# A minibinder against a Paenibacillus nucleotidyl transferase domain

The target was a Paenibacillus protein containing a polymerase nucleotidyl transferase domain.

Target sequence: MRSLKVADITTLSNNEKQAIILLKERLEQNFKLVKLIMFGSKARGDHNEHSDVDLMVLVEDPKTTEIREKLSELQFDVIMEQDAPLMSTIENYKNWLEEKDISLPFKDNIESEGVEIEI

Starting minibinder, 72 residues: MKKKKKQTMWTSQRYSDEPLDPEEIERGVERAAEKAKRRVAERFGVPPEEVKSYIIRVSPDGNLLMRVEFEN

Structure prediction before any mutation:
Amino acid sequence: MRSLKVADITTLSNNEKQAIILLKERLEQNFKLVKLIMFGSKARGDHNEHSDVDLMVLVEDPKTTEIREKLSELQFDVIMEQDAPLMSTIENYKNWLEEKDISLPFKDNIESEGVEIEI
Amino acid sequence: MKKKKKQTMWTSQRYSDEPLDPEEIERGVERAAEKAKRRVAERFGVPPEEVKSYIIRVSPDGNLLMRVEFEN
Repeated sequence: MRSLKVADITTLSNNEKQAIILLKERLEQNFKLVKLIMFGSKARGDHNEHSDVDLMVLVEDPKTTEIREKLSELQFDVIMEQDAPLMSTIENYKNWLEEKDISLPFKDNIESEGVEIEI
Repeated sequence: MKKKKKQTMWTSQRYSDEPLDPEEIERGVERAAEKAKRRVAERFGVPPEEVKSYIIRVSPDGNLLMRVEFEN
């Protein structure tokens, strides 16, 4: 999986780039962030004008209802501030590595097509 | 009132905290869509009934991505 700075990701609009930068900052302030991975059509390059920006958020924090609620509120704020179509999913990094409660086709897809956002 | 401008933008809303039950998804999505409209209306100071919304994506992880339209 390749790693890029947000500025170097050519499939992203300016709003989308600013939104990812802002979201990353807030994730770092609220979670023990390990990796941020863009996947889906924006990562593959087969997107259209209606495509969202799919993000996988890997954290050391346990995956709980509270963590998912917090992510959703951070995402709402960033989407509204930047007018960008972010769609984020959060997973515990140890569970991700060990494939505990993780869809294997989903993980394989992200590992194959994903772009890691440089922290 | 003199310079009302049509606004179109992205928003999101959580529709489920729990593992998805297919029969519950539609109701959760409907409630969440209405909640998102109210949140947008409050943020921009417009009546909620004047906010139009379109669901763009329903994620398995319990979130909606929506476009909203209104004038302010």

The site on the target comprised a helical face from Thr65 to Glu81, strand residues Asp54 and Leu86 to Thr89, and loops bearing His50, Asp52 and Asp83 to Pro85. Nothing was tested at the bench, so all structures and effects on binding described here are model predictions. A script chose the replacements, making each design from the running best, which changed only when a design outranked it.

## The binder's strands and adjoining loops

The first design, with arginine in place of the binder's Asn63, ranked worse than the start. In the third strand, asparagine had hydrogen-bonded to target Ser72. Arginine instead formed a salt bridge with target Asp54, bonded to the backbone of Met87 and lay along Met87 to Thr89, while binder Arg14 also lost hold of Ser72. The new contacts may not have repaid the cost of confining a long, charged side chain.

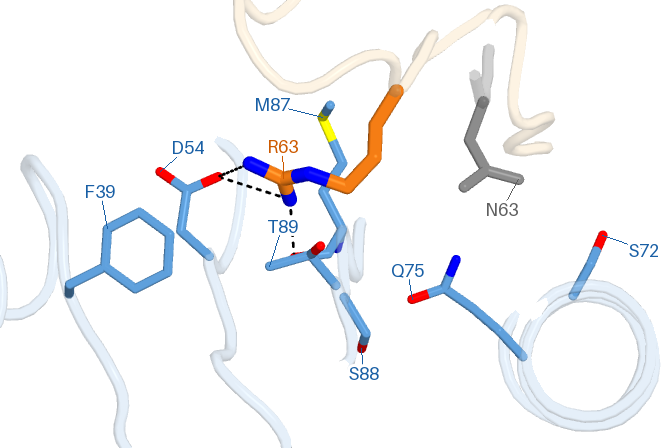
Arginine in place of binder Asn63 near target Asp54, Ser72 and Met87, with the old side chain gray, the new one orange and target residues blue. The close-ups each come from a single predicted structure, whose polar contacts are dashed; the text counts only contacts that most of the models share.

With glutamate in place of the binder's Asp17 and leucine in place of Ser59, predicted binding was far weaker. Asp17, in a loop, had rested against target Thr65 and bonded through its backbone to Arg68, close to the like charge of Glu69. Ser59, in the second strand, had touched target Met87. The model could not place this binder reliably, leaving the responsible replacement unknown.

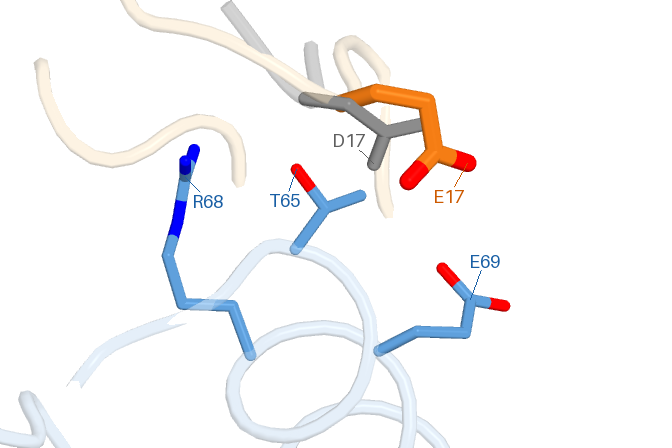
Glutamate in place of binder Asp17, with target Thr65, Arg68 and Glu69.

Tyrosine in place of the binder's Met9, together with serine in place of Asp61, was predicted to be deleterious. Tyrosine kept the first strand's contact with target Met80, and serine added a hydrogen bond to the loop's contact with target Thr89. However, binder Arg14 and Asn63 both lost their hydrogen bonds to target Ser72, which may have outweighed the gains.

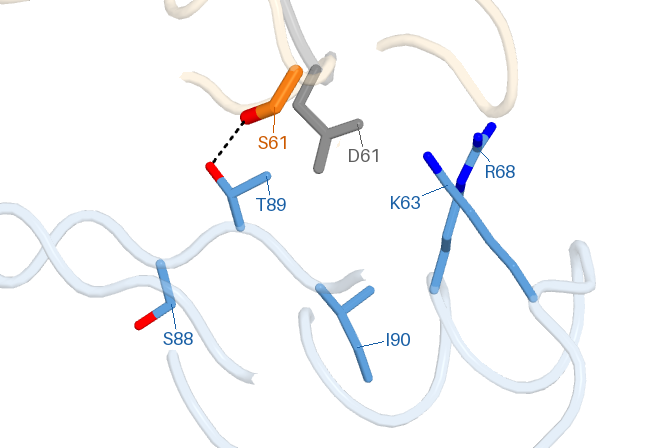
Serine in place of binder Asp61, with target Lys63, Arg68 and Thr89.

A design with glutamate in place of the binder's Trp10 and glutamine in place of Arg14 ranked far worse, and its binding position was uncertain. From the first strand, Trp10 had covered target Asp83, Ala84 and Pro85 and made a backbone hydrogen bond to Asp83, while Arg14 had lain across target Arg68, Glu69 and Ser72. Trading a broad ring for a negative charge beside Asp83 was plausibly costly, although that change was not isolated.

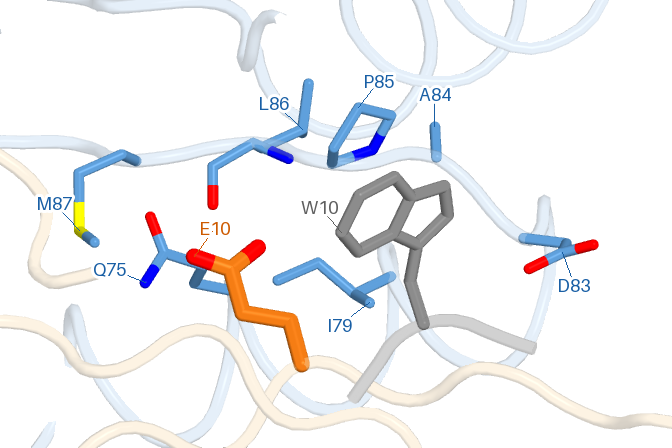
Glutamate in place of binder Trp10, overlaid on the earlier pose, with target Asp83, Ala84 and Pro85.

Glutamine in place of the binder's Met9 made predicted binding stronger, and this design became the running best. Methionine had simply leaned on target Met80. Glutamine preserved that contact, reached target Asp83 and hydrogen-bonded to the backbone of Met80. An amide probably suited this spot because the end of a helix exposes carbonyl groups that methionine cannot satisfy.

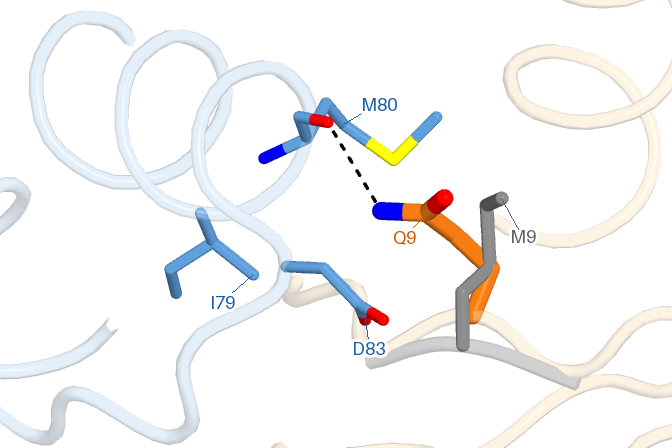
Glutamine in place of binder Met9, with target Ile79, Met80 and Asp83.

Methionine in place of the binder's Asn63 was predicted to be neutral and was not retained. The hydrogen bond to target Ser72 gave way to packing against the same residue. That bond thus seemed dispensable, at least when an uncharged side chain filled the space.

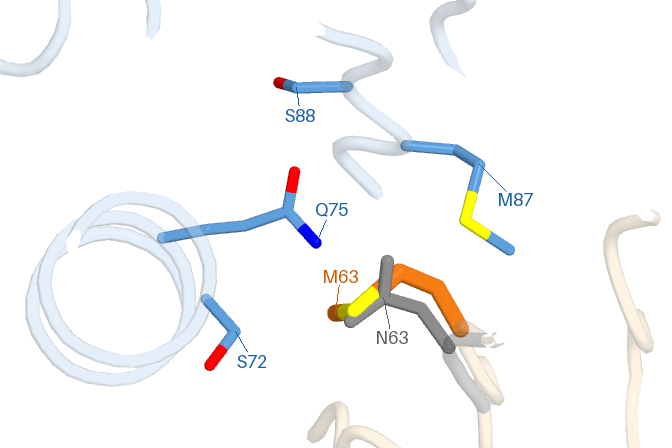
Methionine in place of binder Asn63, with target Ser72, Gln75 and Met87.

Serine in place of the binder's Arg14, combined with leucine in place of Asp61, gave far weaker predicted binding. Serine only grazed target Ser72, where arginine had spanned Arg68, Glu69 and Ser72. Leucine met target Thr89 and Phe106 but gave up the salt bridge that Asp61 made with target Lys63 in the running best. Either the reduced coverage of the helix or the missing charge pair could have been responsible.

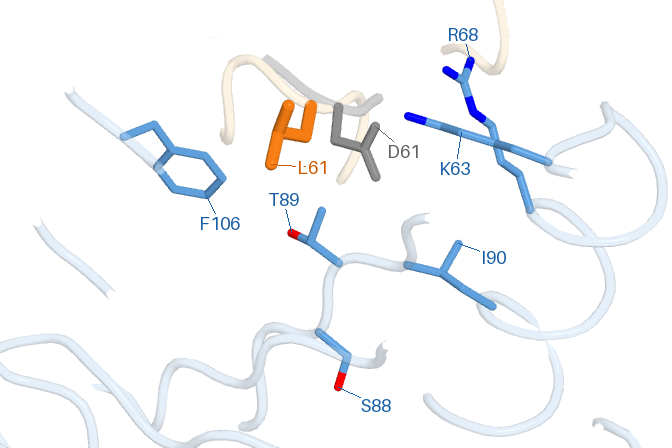
Leucine in place of binder Asp61, with target Lys63, Thr89 and Phe106.

## The binder's helix and nearby positions

With serine in place of the binder's Glu49, the design ranked about the same. Neither side chain at this loop position engaged the target consistently, so the lost charge probably had little bearing on recognition.

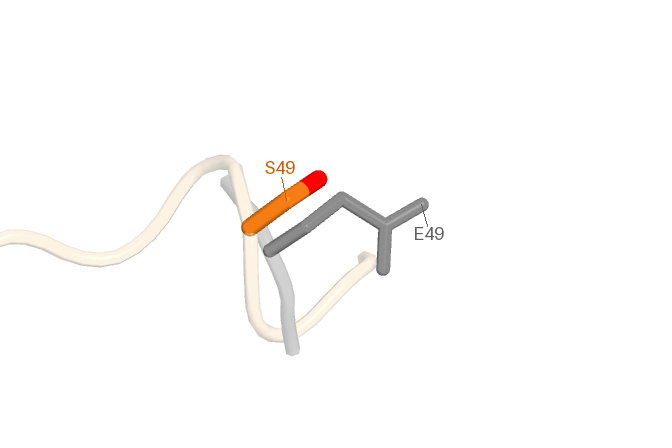
Serine in place of binder Glu49, with no target residue near enough to show.

Lysine in place of the binder's Arg39 left predicted binding essentially unchanged. From the binder's helix, arginine had paired with target Glu73 and lain against Phe76. Lysine kept only the Phe76 contact, suggesting that a long, positive side chain could serve without the salt bridge.

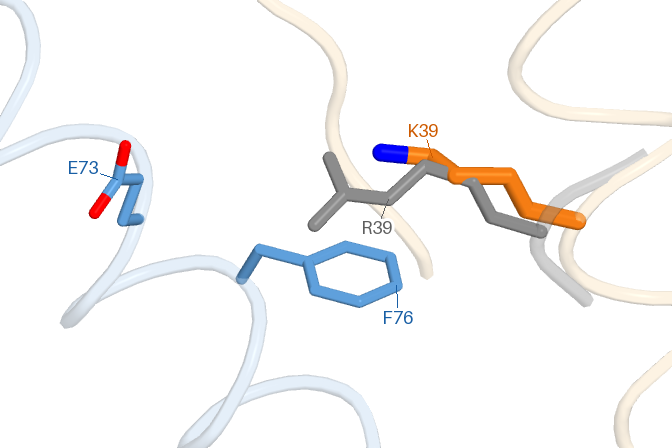
Lysine in place of binder Arg39, with target Glu73 and Phe76.

The pairing of valine in place of the binder's Arg14 with tyrosine in place of Phe44 ranked worse. Valine lost arginine's spread over the target helix and merely brushed Ser72. Tyrosine, on the binder's helix, made only glancing contact with target Met80, as phenylalanine had. The contact changes pointed toward position 14, without excluding a cost from the tyrosine.

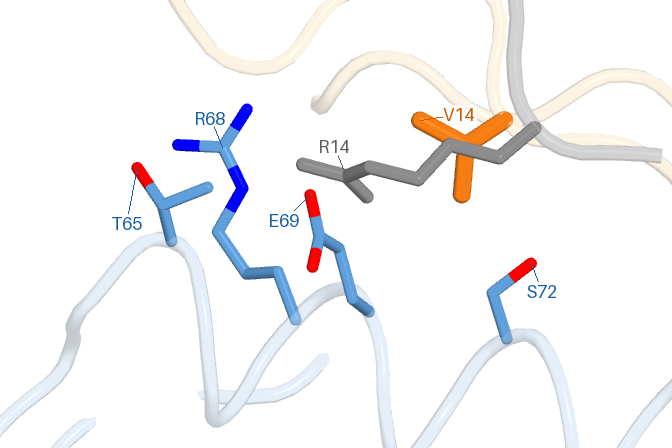
Valine in place of binder Arg14, with target Arg68, Glu69 and Ser72.

## Along the target helix and its neighboring strand

Alanine in place of the binder's Thr11 and phenylalanine in place of Asp17 were together predicted to be beneficial, and both joined Gln9 in the running best. Position 11, in the first strand, remained marginal to target Ile79 and Met80. Phenylalanine kept the backbone bond to target Arg68 and spread across Thr65, Arg68 and Glu69, removing an acid from beside Glu69. Binder Ser12 also gained a hydrogen bond to target Gln75, while Arg14 lost some packing. A ring lying on the aliphatic stems of charged residues offered a plausible explanation, but neither replacement was tried alone.

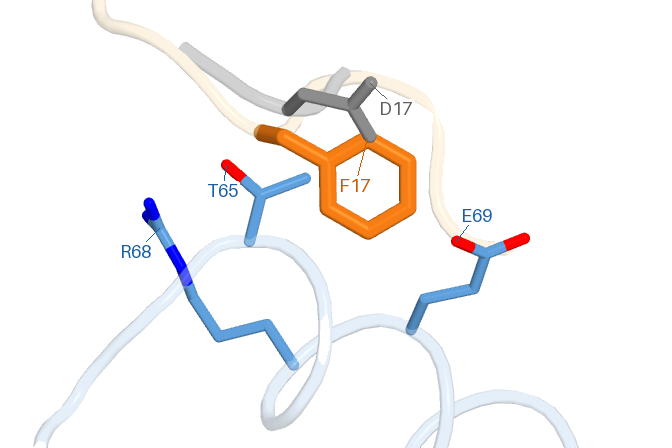
Phenylalanine in place of binder Asp17, with target Thr65, Arg68 and Glu69.

Predicted binding was weaker with phenylalanine in place of the binder's Met66. Neither residue at this third-strand position had lasting contact with the target, yet binder Ser12 lost its bond to target Gln75, and binder Arg43 its salt bridge with target Asp77. The rigid ring may have acted indirectly by disturbing the binder's own packing.

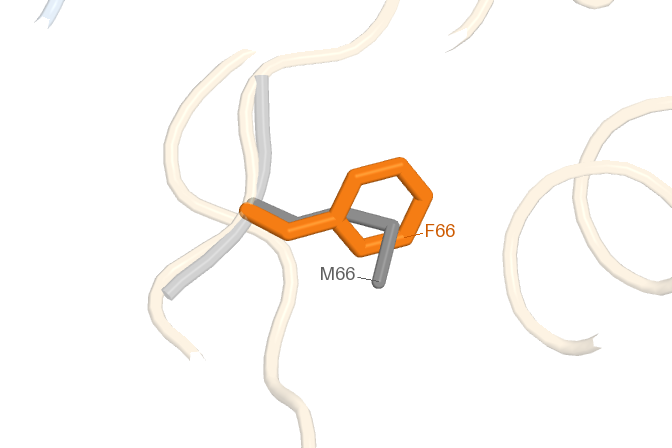
Phenylalanine in place of binder Met66, with no target residue within drawing range.

Threonine in place of the binder's Ser59, along with lysine in place of Asp61, ranked far worse. Threonine skimmed target Met87 much as serine had. Lysine left target Thr89 for Phe106, and the bridge from binder Arg43 to target Asp77 disappeared. Reversing the charge near target Lys63 and Arg68 was a likely liability, though threonine's share was unknown.

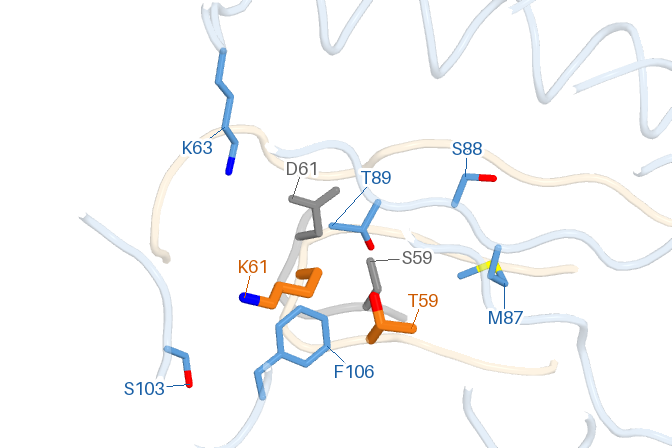
Lysine in place of binder Asp61 and threonine in place of Ser59, with target Lys63, Met87, Thr89 and Phe106.

Glutamine in place of the binder's Arg14 and aspartate in place of Arg39 were jointly predicted to be deleterious. Glutamine retained only a faint touch on target Arg68 and Ser72. Aspartate still met target Phe76 but could not pair with Glu73. Since lysine had been tolerated without that bridge, any cost at position 39 more likely reflected the shorter side chain or its negative charge.

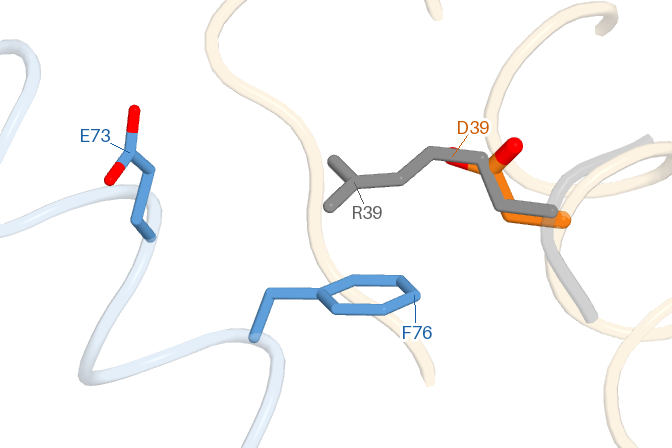
Aspartate in place of binder Arg39, with target Glu73 and Phe76.

Arginine in place of the binder's Gln9 ranked level with the running best, so glutamine stayed. Glutamine had by then been bonding to target Asp83 and the backbone of Ile79. Arginine bonded to the backbone of target Met80 and stayed against Asp83. Either hydrogen-bond donor apparently suited this end of the helix.

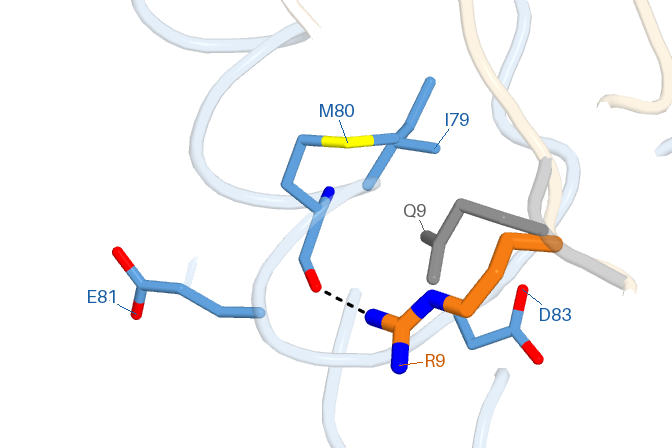
Arginine in place of binder Gln9, with target Ile79, Met80 and Asp83.

With glutamine in place of the binder's Glu18 and glycine in place of Arg39, predicted binding was weaker. The loop at position 18 lost a slight contact with target Arg68, and glycine abandoned both target Glu73 and Phe76. Glycine also tends to destabilize helices, so lost packing and a looser fold were both possible causes, as was the change at position 18.

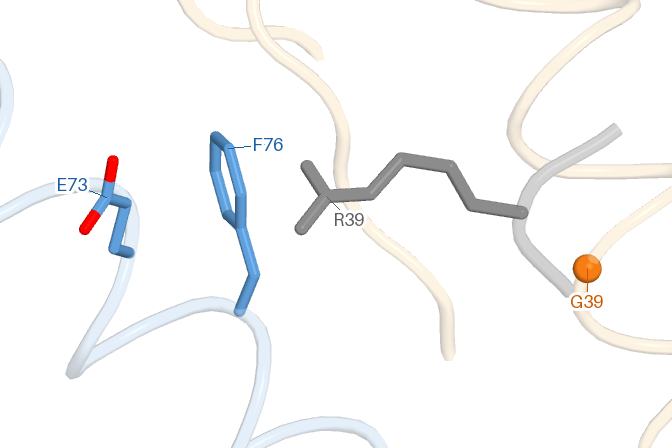
Glycine in place of binder Arg39, with target Glu73 and Phe76.

## The target's acidic loops and the strand beside them

Asparagine in place of the binder's Trp10, with histidine in place of Arg57, was predicted to be strongly deleterious, and no dependable docking arrangement emerged. The design removed both the ring covering target Asp83 to Pro85 and the second-strand arginine that bridged target Asp52 and Asp54. Histidine, shorter and usually uncharged, was probably a poor substitute between those acids, but the effects could not be separated.

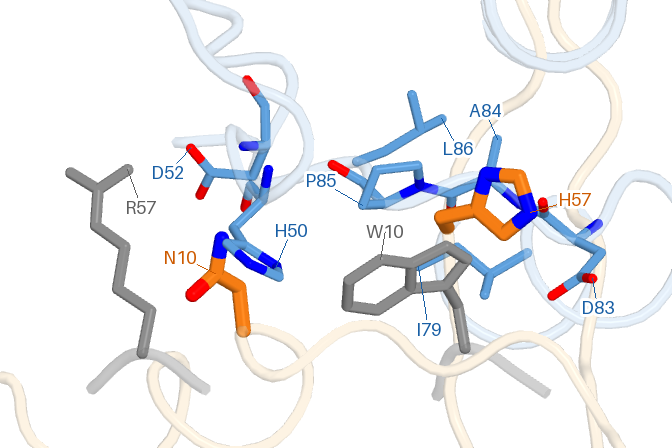
Asparagine in place of binder Trp10 and histidine in place of Arg57, overlaid on the earlier pose, with target Asp52, Asp83 and Pro85.

Lysine in place of the binder's Arg67 was predicted to be neutral. In the running best, this third-strand arginine only just reached target Asp83, and lysine made no persistent contact. So marginal an interaction apparently contributed little.

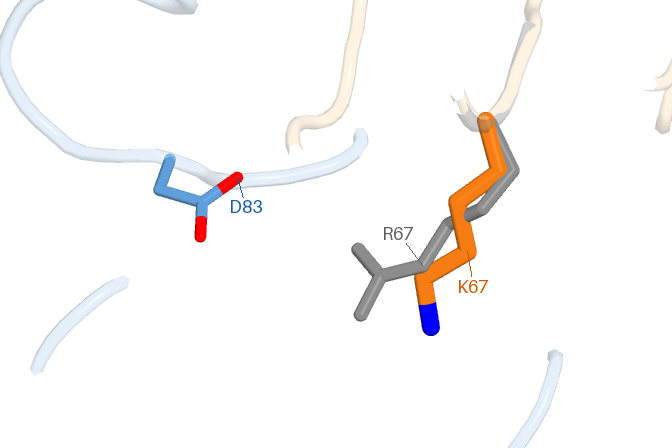
Lysine in place of binder Arg67, with target Asp83.

Methionine in place of the binder's Asn63, now with alanine in place of Leu64, ranked better and became the running best. Asparagine had by then rested on target Met87, whereas methionine reached both Met87 and Ser72. Alanine gave up leucine's faint contact with Met87, and binder Arg14 regained its hydrogen bond to target Ser72. Methionine alone had been neutral in an earlier design, so the gain may have depended on the smaller neighbor or on the intervening replacements.

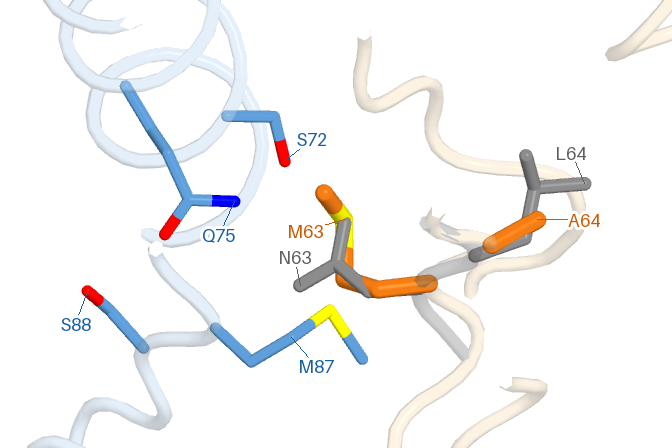
Methionine in place of binder Asn63 and alanine in place of Leu64, with target Ser72, Gln75 and Met87.

## The interface as a whole

That design was the best overall. Carrying Gln9, Ala11, Phe17, Met63 and Ala64, it ranked far better than the start, and its interface was predicted with confidence.

Final sequence: MKKKKKQTQWASQRYSFEPLDPEEIERGVERAAEKAKRRVAERFGVPPEEVKSYIIRVSPDGMALMRVEFEN

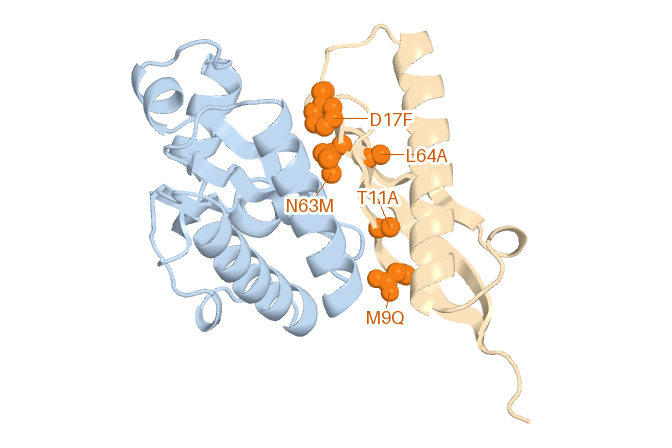
The final complex, with the target pale blue, the binder pale orange and side chains that differ from the start as orange spheres.

The predictions favored a binder that combined broad packing with well-placed polar groups. At the end of the target helix, they favored a hydrogen-bond donor, glutamine or arginine, at binder position 9, beside Trp10 covering target Asp83 to Pro85. Along the helix, the preferred design set Phe17 over target Thr65, Arg68 and Glu69, with Arg14 and Ser12 bonding to target Ser72 and Gln75. Binder position 39 accepted either long, basic side chain against target Phe76, while binder Val40 and Arg43 lay against target Met80.

Around the target strands, the predictions favored keeping binder Arg57 between target Asp52 and Asp54, Asp61 near the target's basic Lys63 and Arg68, and Leu65 against target Pro85 and Met87. Methionine at binder position 63 was favored in company with Ala64, whereas positions 49 and 67 tolerated the replacements tried.

The clearest things to avoid were arginine at binder position 63 and phenylalanine at 66. Designs that replaced binder Trp10, Arg14, Arg57, Ser59 or Asp61, or put aspartate or glycine at 39, also ranked worse, though always with a second replacement present. More contacts alone did not ensure stronger predicted binding.